Interviewer: The target is a DUF6894 domain-containing protein from Bradyrhizobium.

Target sequence: MPIFFFSVRHGEDACVCNDGAEFVDHNAAWKEMTGVCGDMIADVSRKLPENTEWQMELLDESKRPVFRIRLMAETLQDTD

Starting nanobody, numbered sequentially: QVQLVESGGGLVQAGGSLRLSCAASGRGVIINAMAWFRQAPGKEREFVAAVNLFGSTDYADSVKGRFTISRDNAKNTVFLQMNSLKPEDTAVYYCAAASSYRGLDIAESYPYWGQGTQVTVSS

Predicted complex (target, then binder):
Amino acid sequence: MPIFFFSVRHGEDACVCNDGAEFVDHNAAWKEMTGVCGDMIADVSRKLPENTEWQMELLDESKRPVFRIRLMAETLQDTD
Amino acid sequence: QVQLVESGGGLVQAGGSLRLSCAASGRGVIINAMAWFRQAPGKEREFVAAVNLFGSTDYADSVKGRFTISRDNAKNTVFLQMNSLKPEDTAVYYCAAASSYRGLDIAESYPYWGQGTQVTVSS
């Protein structure tokens, strides 16, 4: 079965967060990743600083990104 | 598939400090939540502290202000800094981990458990 890795970045802190995980395909790995994101969404949305992002990437066996979820809070700067 | 290895337990006098660590390794799932639970002789296992991948934390009321949980996501390692220790803190401390959870303090959310490390606080 193919092996996938997961990467998390919060600001400048980045890590590959597992030693590799076997999934039947990338869709199964994607569902796992989105479940993790879903469990955290209230915390992330409440606590993410303005003009920062948090992201999670699904990496293939060569550690190339194949899916990404990004959560970003942005100040829209144009004032009257 | 996930192995959890605790360390840092021991004997300490009341008012002292200890730092526990727990490293997660192995193939499987994303380790989203990591937590500490404890069990004293003759008592039920109780929640101590937890942290998720984002860094959100939760603490039992009995340890708030004295214990601090932290995490190194790159190493899948969680730490518990225990200050101002009391004899009531004497227990076996267990590390737990989960990929999904309904609440950070819910033991049933955690499929993976370490073997435990003994913390003994003498008066």

Designer: Every structure and binding effect here comes from computational prediction, not laboratory measurement.

Interviewer: How does the first trial, Leu53Ile/Phe54Tyr, stack up against the starting design?

Designer: Far behind in predicted binding, with no reliable pose. In the binder's CDR2, Leu53 rests on target Cys17 and Met40, and Phe54 sits among target His10, Asp43, Val44, Lys47, Leu48 and Trp54. That partly greasy pocket may resist an added hydroxyl, though isoleucine's different branching could also matter.

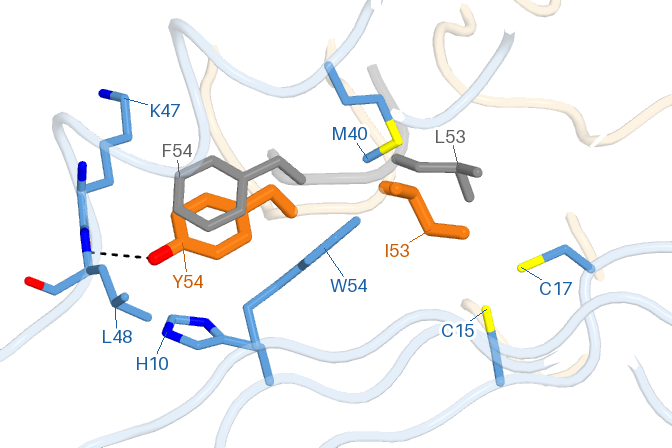
Leu53Ile/Phe54Tyr near target His10, Met40 and Trp54, with old side chains gray, new ones orange and target residues blue. In every panel, a dashed line is a polar contact in that particular model; the text goes by what most predictions agree on, which may be fewer bonds.

Interviewer: Does Asn32Ser/Asn52Leu enhance binding?

Designer: No, predicted binding is diminished and the pose uncertain. Asn32 in CDR1 lies against target Val36 and Met40, while Asn52 in CDR2 touches Met40 and hydrogen-bonds to target Asp43. Serine has less reach, and leucine's side chain cannot make that bond.

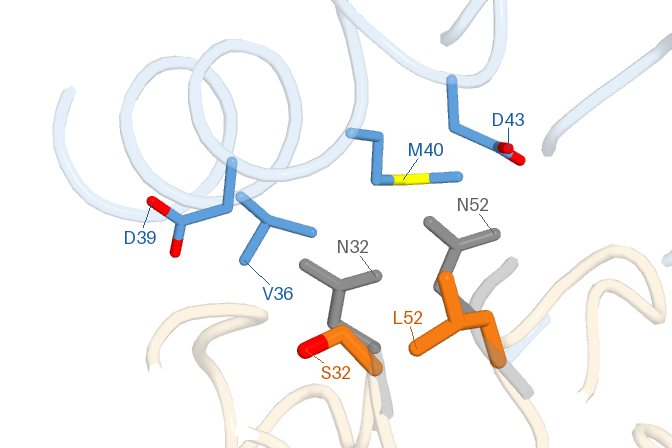
Asn32Ser/Asn52Leu beside target Val36, Met40 and Asp43.

Interviewer: What is the expected outcome of Leu53Pro/Tyr101Gln?

Designer: Likely severely impaired, with no dependable pose. Proline may distort CDR2 where Leu53 meets the target. Glutamine removes the ring of CDR3's Tyr101, which lies against target Asp39 and bonds to it through its backbone.

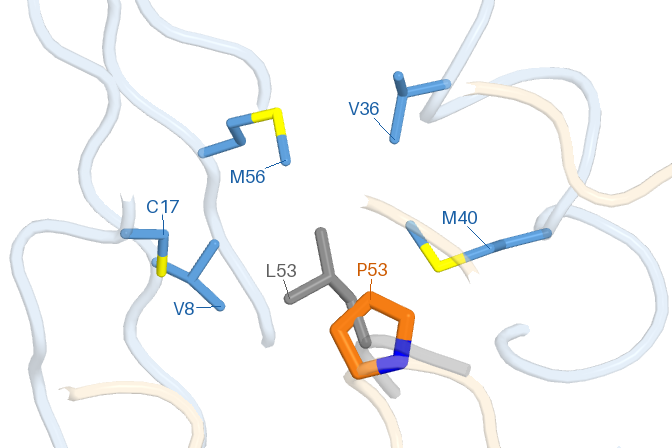
Leu53Pro, laid onto the earlier pose, near target Cys17 and Met40.

Interviewer: Should Ser99Arg/Ser100Arg be considered a downgrade?

Designer: No, a predicted upgrade, and it becomes the working design. In CDR3, Ser99's hydrogen bond to target Glu32 becomes a salt bridge. Ser100 only grazes target Asp39, whereas Arg100 forms a salt bridge with it, lies along Gly35 and Val36, and bonds to Gly35's backbone. Binder Asn32 also gains a bond to Val36's backbone. Long, positive side chains appear to suit this acidic helix.

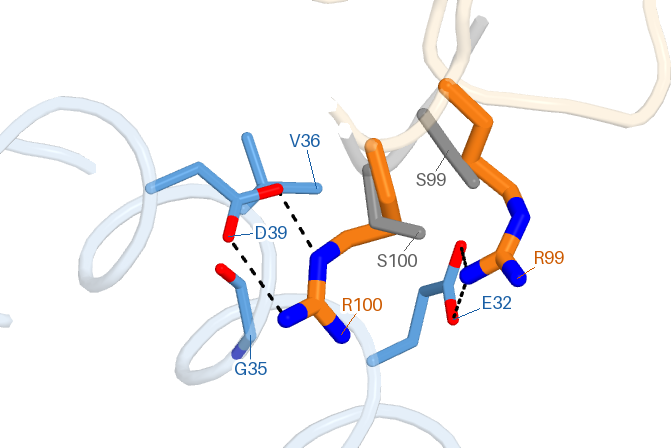
Ser99Arg/Ser100Arg with target Glu32, Gly35, Val36 and Asp39.

Interviewer: How does Arg27Glu/Leu104Trp compare with that working design?

Designer: It is predicted to fall behind. CDR1's Arg27 now only brushes target Asp19 and Gly20, and CDR3's Leu104 brushes target Asp43. Neither replacement keeps a steady contact, and binder Asn32 loses its new bond. The acidic target loop may repel glutamate.

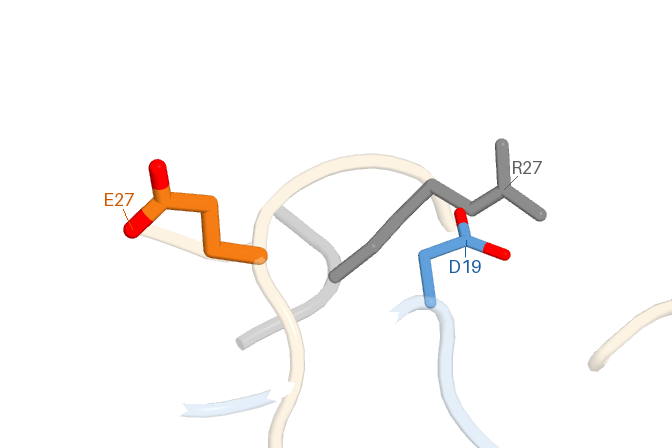
Arg27Glu near target Asp19.

Interviewer: Is binding enhanced by Arg27Pro/Gly28Gln?

Designer: Yes, in the prediction, so both mutations join the working design. Pro27 replaces a glancing contact with a backbone-to-backbone hydrogen bond to target Asp19. Gln28, like the glycine, only skims the target loop, while binder Ile30 regains contact with target Met56. The gain may come from how CDR1's backbone sits.

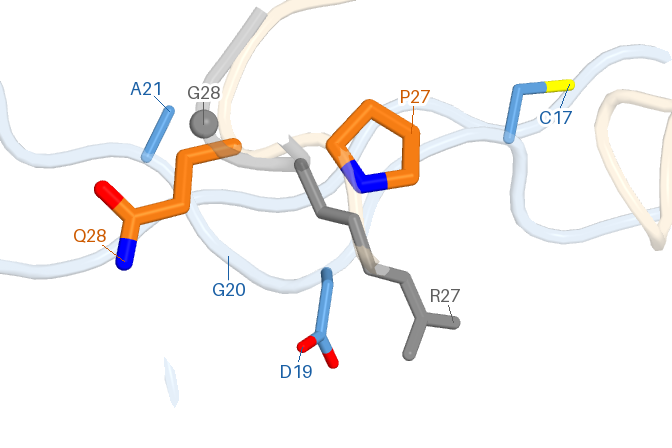
Arg27Pro/Gly28Gln beside target Asp19, Gly20 and Ala21.

Interviewer: What should we expect from Ile30Leu/Arg100Ser?

Designer: Likely much weaker binding, and no trustworthy pose. Serine gives up Arg100's hold on target Asp39, while leucine reshapes the CDR1 side chain nestled against target Phe6, Val36 and Met56. Either could be responsible.

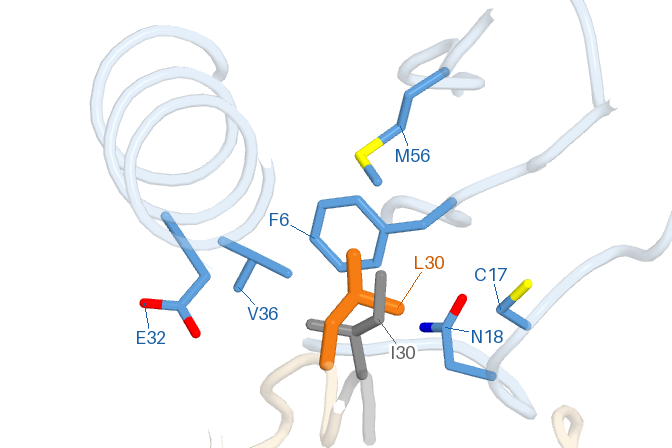
Ile30Leu among target Phe6, Val36 and Met56.

Interviewer: Is Arg99His/Tyr101Phe a downgrade?

Designer: Yes, a large predicted one. His99 hydrogen-bonds to target Glu32, but the salt bridge is gone, as expected for a mostly neutral side chain. Phe101 keeps its backbone bond to target Asp39 but loses tyrosine's packing and its bond to Asp39's backbone. Both mutations loosen contact with the helix.

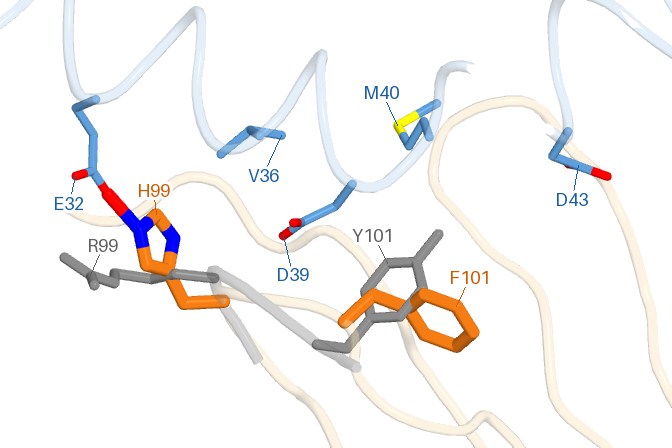
Arg99His/Tyr101Phe near target Glu32 and Asp39.

Interviewer: Where does Val29Gly/Arg99Leu stand?

Designer: Behind the working design, by prediction. Position 29 in CDR1 touches the target only lightly either way, and Leu99 cannot pair with target Glu32. Binder Pro27 also loses its bond to target Asp19. New contacts, including binder Gln28's backbone bond to target Asn18, apparently fail to compensate.

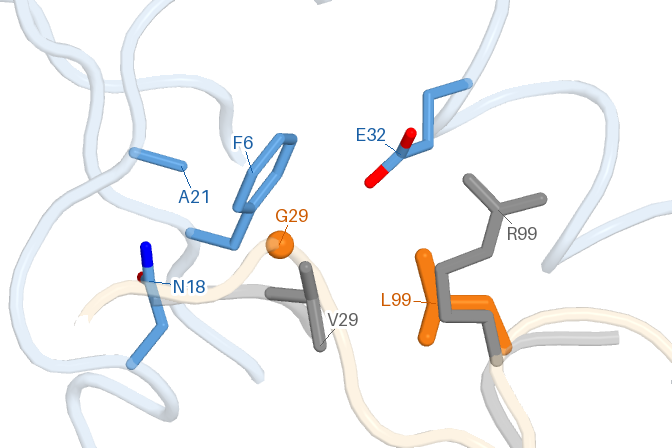
Val29Gly/Arg99Leu with target Phe6, Asn18, Ala21 and Glu32.

Interviewer: Does Gln28Asn/Asn32Phe strengthen binding?

Designer: No, it is predicted to be greatly diminished, with no convincing pose. Gln28 has only light contacts to lose, but Asn32 fits against target Val36 and bonds to its backbone. A bulky ring without a hydrogen-bond donor plausibly suits that spot poorly.

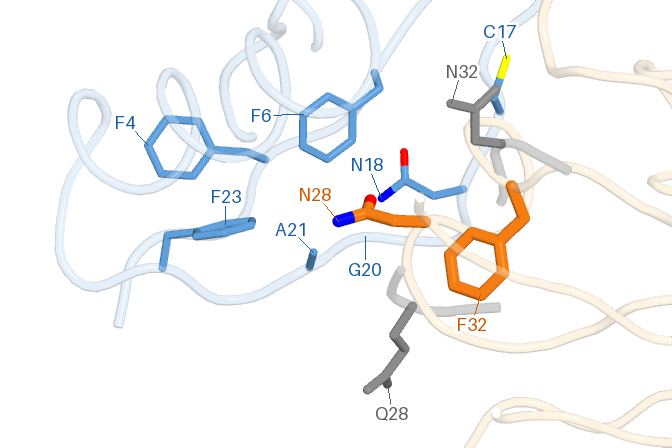
Gln28Asn/Asn32Phe, laid onto the earlier pose, near target Phe6, Asn18 and Phe23.

Interviewer: What is the expected result of Pro27Val/Val29Tyr?

Designer: Likely improved, and this becomes the working design. Val29 scarcely reaches the target, but Tyr29 lies against target Ala21 and Phe23 and bonds to Glu22's backbone. Val27 keeps the bond to target Asp19 and adds another, plausibly through the backbone NH that proline lacks. Binder Gln28 bonds to target Asn18, and binder Ile30 trades target Val36 and Met56 for Cys17. CDR1 seems to engage the target loop more fully.

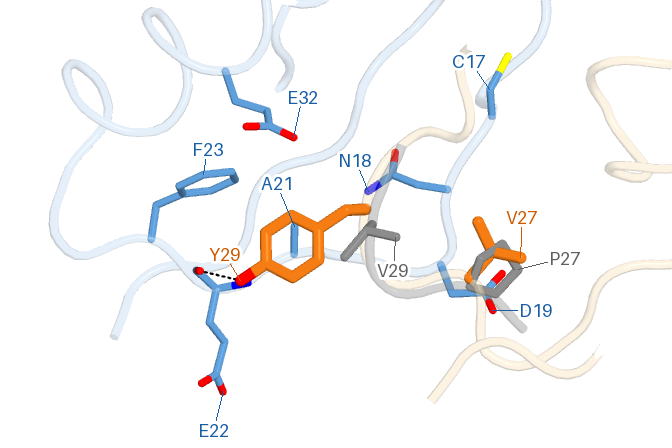
Pro27Val/Val29Tyr beside target Asp19, Ala21, Glu22 and Phe23.

Interviewer: Would Gly26Ala/Arg99Lys count as a downgrade?

Designer: Yes, in the model. Position 26 in CDR1 just brushes target Asp19 either way, and Lys99 retains the salt bridge to target Glu32. Binder Tyr29 loses its bond to target Glu22, but the mutated residues' own contacts do not explain the decline.

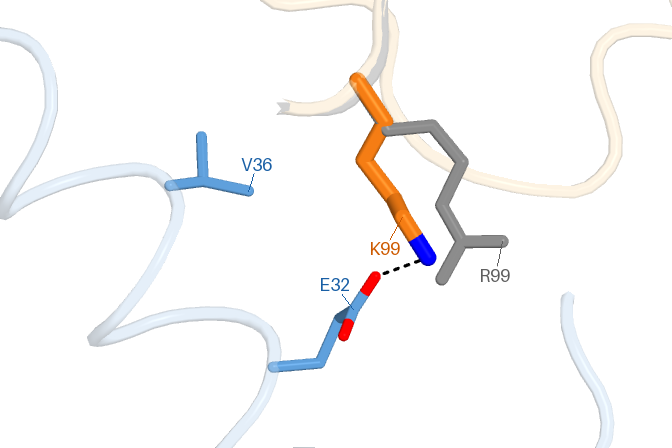
Arg99Lys near target Glu32 and Val36.

Interviewer: How does Asn32Ile/Arg100Lys stack up?

Designer: Behind in predicted binding. Ile32 touches target Val36 and Asp39 but loses the bond to Val36's backbone. Lys100 merely grazes Asp39, without arginine's salt bridge or bond to target Gly35. Positive charge alone seems insufficient, perhaps because arginine's broad tip can reach several partners.

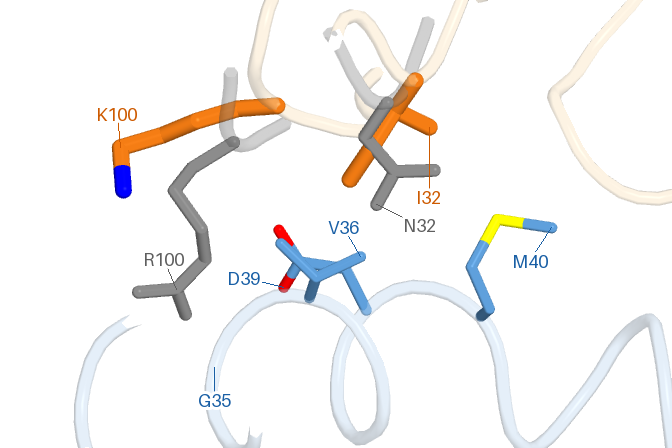
Asn32Ile/Arg100Lys with target Gly35, Val36 and Asp39.

Interviewer: Is binding enhanced by Ile30Asn/Asn52Arg?

Designer: No, predicted binding falls sharply and the pose is unresolved. Asparagine brings a polar group where Ile30 meets the nonpolar target residues Phe6 and Cys17. Arginine could in principle pair with target Asp43, but may be too long for Asn52's place beside target Met40.

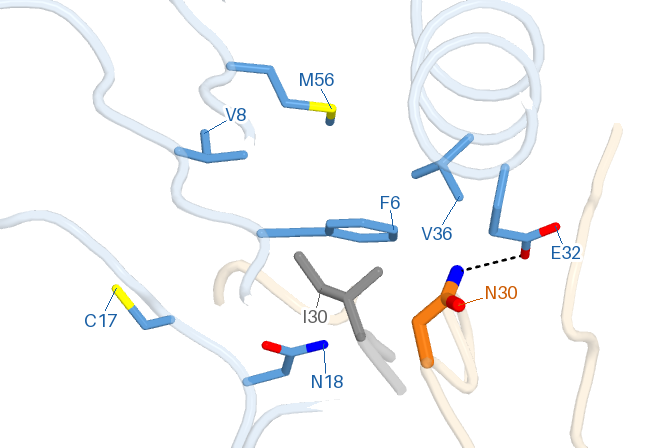
Ile30Asn among target Phe6, Val8 and Cys17.

Interviewer: What is the outlook for Asn52Ser/Arg100Gly?

Designer: Likely heavily impaired. Ser52 loses the contact with target Met40 and the bond to Asp43, and Gly100 has no side chain to bridge to target Asp39. Binder Asn32 also leaves target Val36, so the grip weakens along the helix.

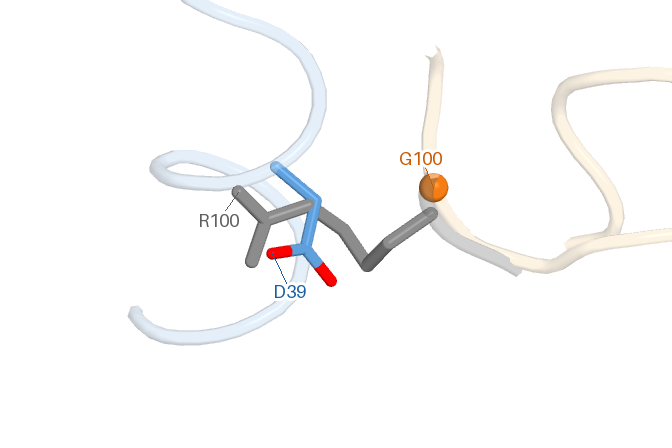
Arg100Gly near target Asp39, with the old binder laid onto the new pose.

Interviewer: Should Ile30Thr/Tyr101Trp be seen as a downgrade?

Designer: Yes, a steep predicted one. The smaller, more polar Thr30 keeps target Phe6 but loses Cys17. Trp101 gains a bond to target Asp43 but loses the one to Asp39's backbone, and neighboring Arg100 loses its bond to target Gly35. The larger ring may unsettle CDR3.

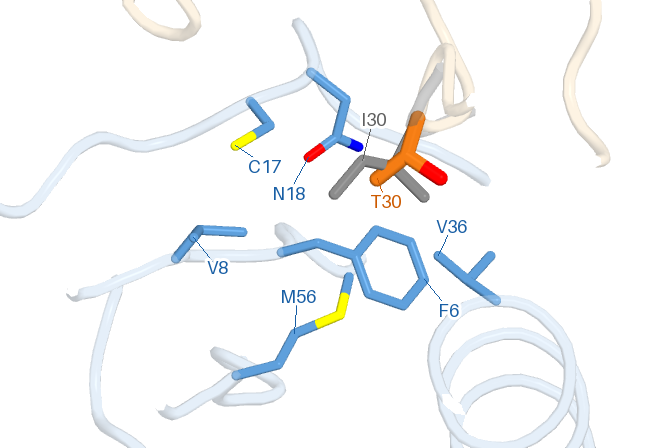
Ile30Thr near target Phe6 and Cys17.

Interviewer: How does Ser56Gly/Arg99Ser compare?

Designer: It trails the working design in the prediction. Glycine in CDR2 removes Ser56's contact with target Asp43 and its bond to Lys47, and nearby Phe54 slips from target Val44, Lys47 and Leu48. Ser99 gives up the salt bridge to target Glu32.

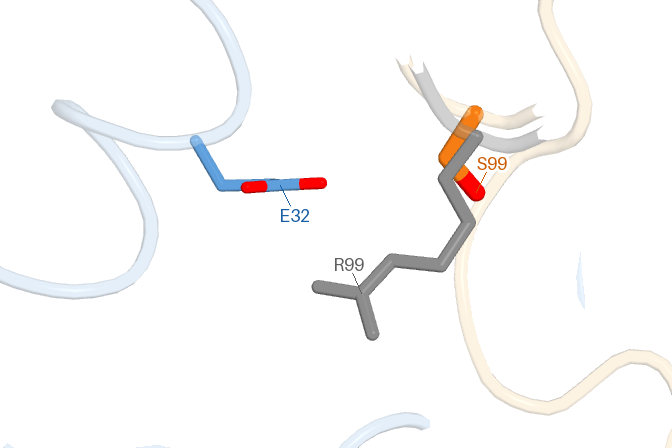
Arg99Ser near target Glu32.

Interviewer: Does Asn52Leu/Phe54His improve binding?

Designer: No, it is predicted to be much diminished. Leu52 makes no lasting contact. His54 bonds to target Asp43 and keeps Met40 and Val44, but loses His10, Lys47, Leu48 and Trp54. A smaller, polar ring seems to fill this pocket poorly.

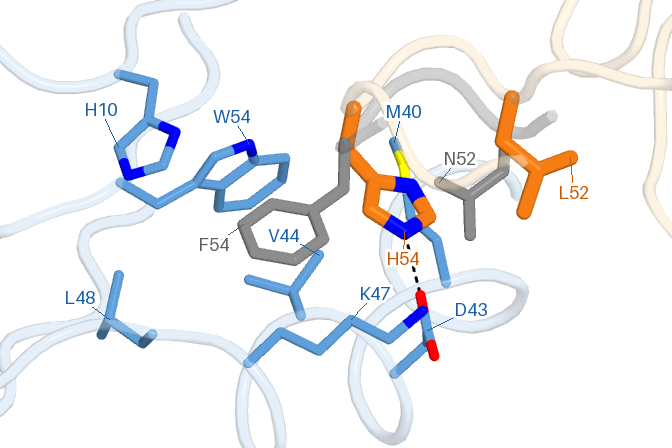
Asn52Leu/Phe54His with target His10, Met40, Asp43 and Trp54.

Interviewer: What outcome is expected for Ile30Trp/Ser56Asp?

Designer: Likely far weaker binding. Trp30 keeps target Phe6 but swaps Cys17 for Glu32 and Val36. Asp56 barely reaches target Lys47 despite their opposite charges, and binder Asn52 loses its bond to target Asp43. Repulsion between the aspartates may contribute.

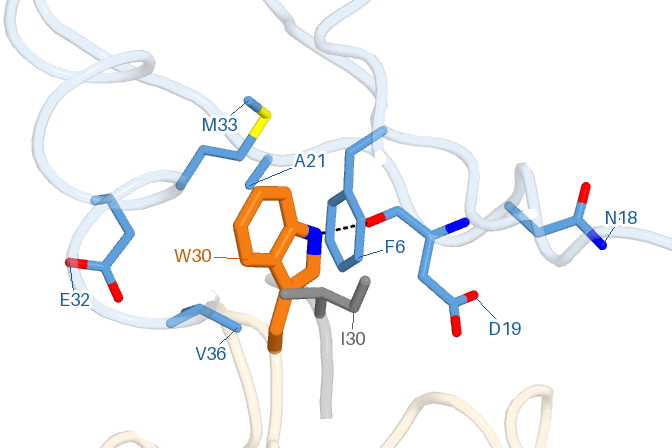
Ile30Trp near target Phe6, Glu32 and Val36.

Interviewer: Which design is best overall?

Designer: The one carrying Arg27Val/Gly28Gln/Val29Tyr/Ser99Arg/Ser100Arg. It is predicted to bind far better than the start, with moderate confidence in its interface.

Final sequence: QVQLVESGGGLVQAGGSLRLSCAASGVQYIINAMAWFRQAPGKEREFVAAVNLFGSTDYADSVKGRFTISRDNAKNTVFLQMNSLKPEDTAVYYCAAARRYRGLDIAESYPYWGQGTQVTVSS

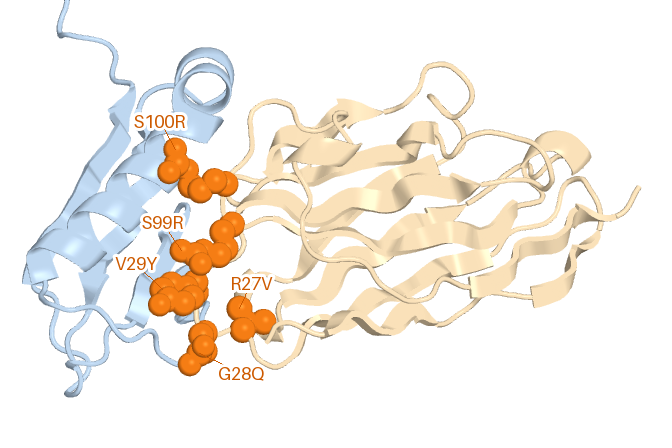
The final complex, with the target pale blue, the binder pale orange and side chains that differ from the start as orange spheres.

Interviewer: What does this target want from a binder?

Designer: Along the target's helix, the predictions favor arginines at binder positions 99 and 100, paired with Glu32 and Asp39, and Tyr101 against Asp39. They favor compact hydrogen-bonding side chains nearby: binder Asn32, Asn52 and Ser56, facing target Val36, Asp43 and Lys47 respectively.

The nonpolar surfaces appear to suit binder Ile30 against target Phe6 and Cys17, Leu53 against Val8 and Met40, and Phe54 in the pocket by Leu48 and Trp54. At the target loop, the predictions favor backbone bonds from binder positions 27 and 28, with Tyr29's ring against target Ala21 and Phe23.

They argue against replacing either arginine, even with lysine, putting polar groups at 30 or 54, adding bulk at 30, 32 or 52, and placing acids near target Asp19 or Asp43. Because the mutations come in pairs, these preferences remain inferences about each position.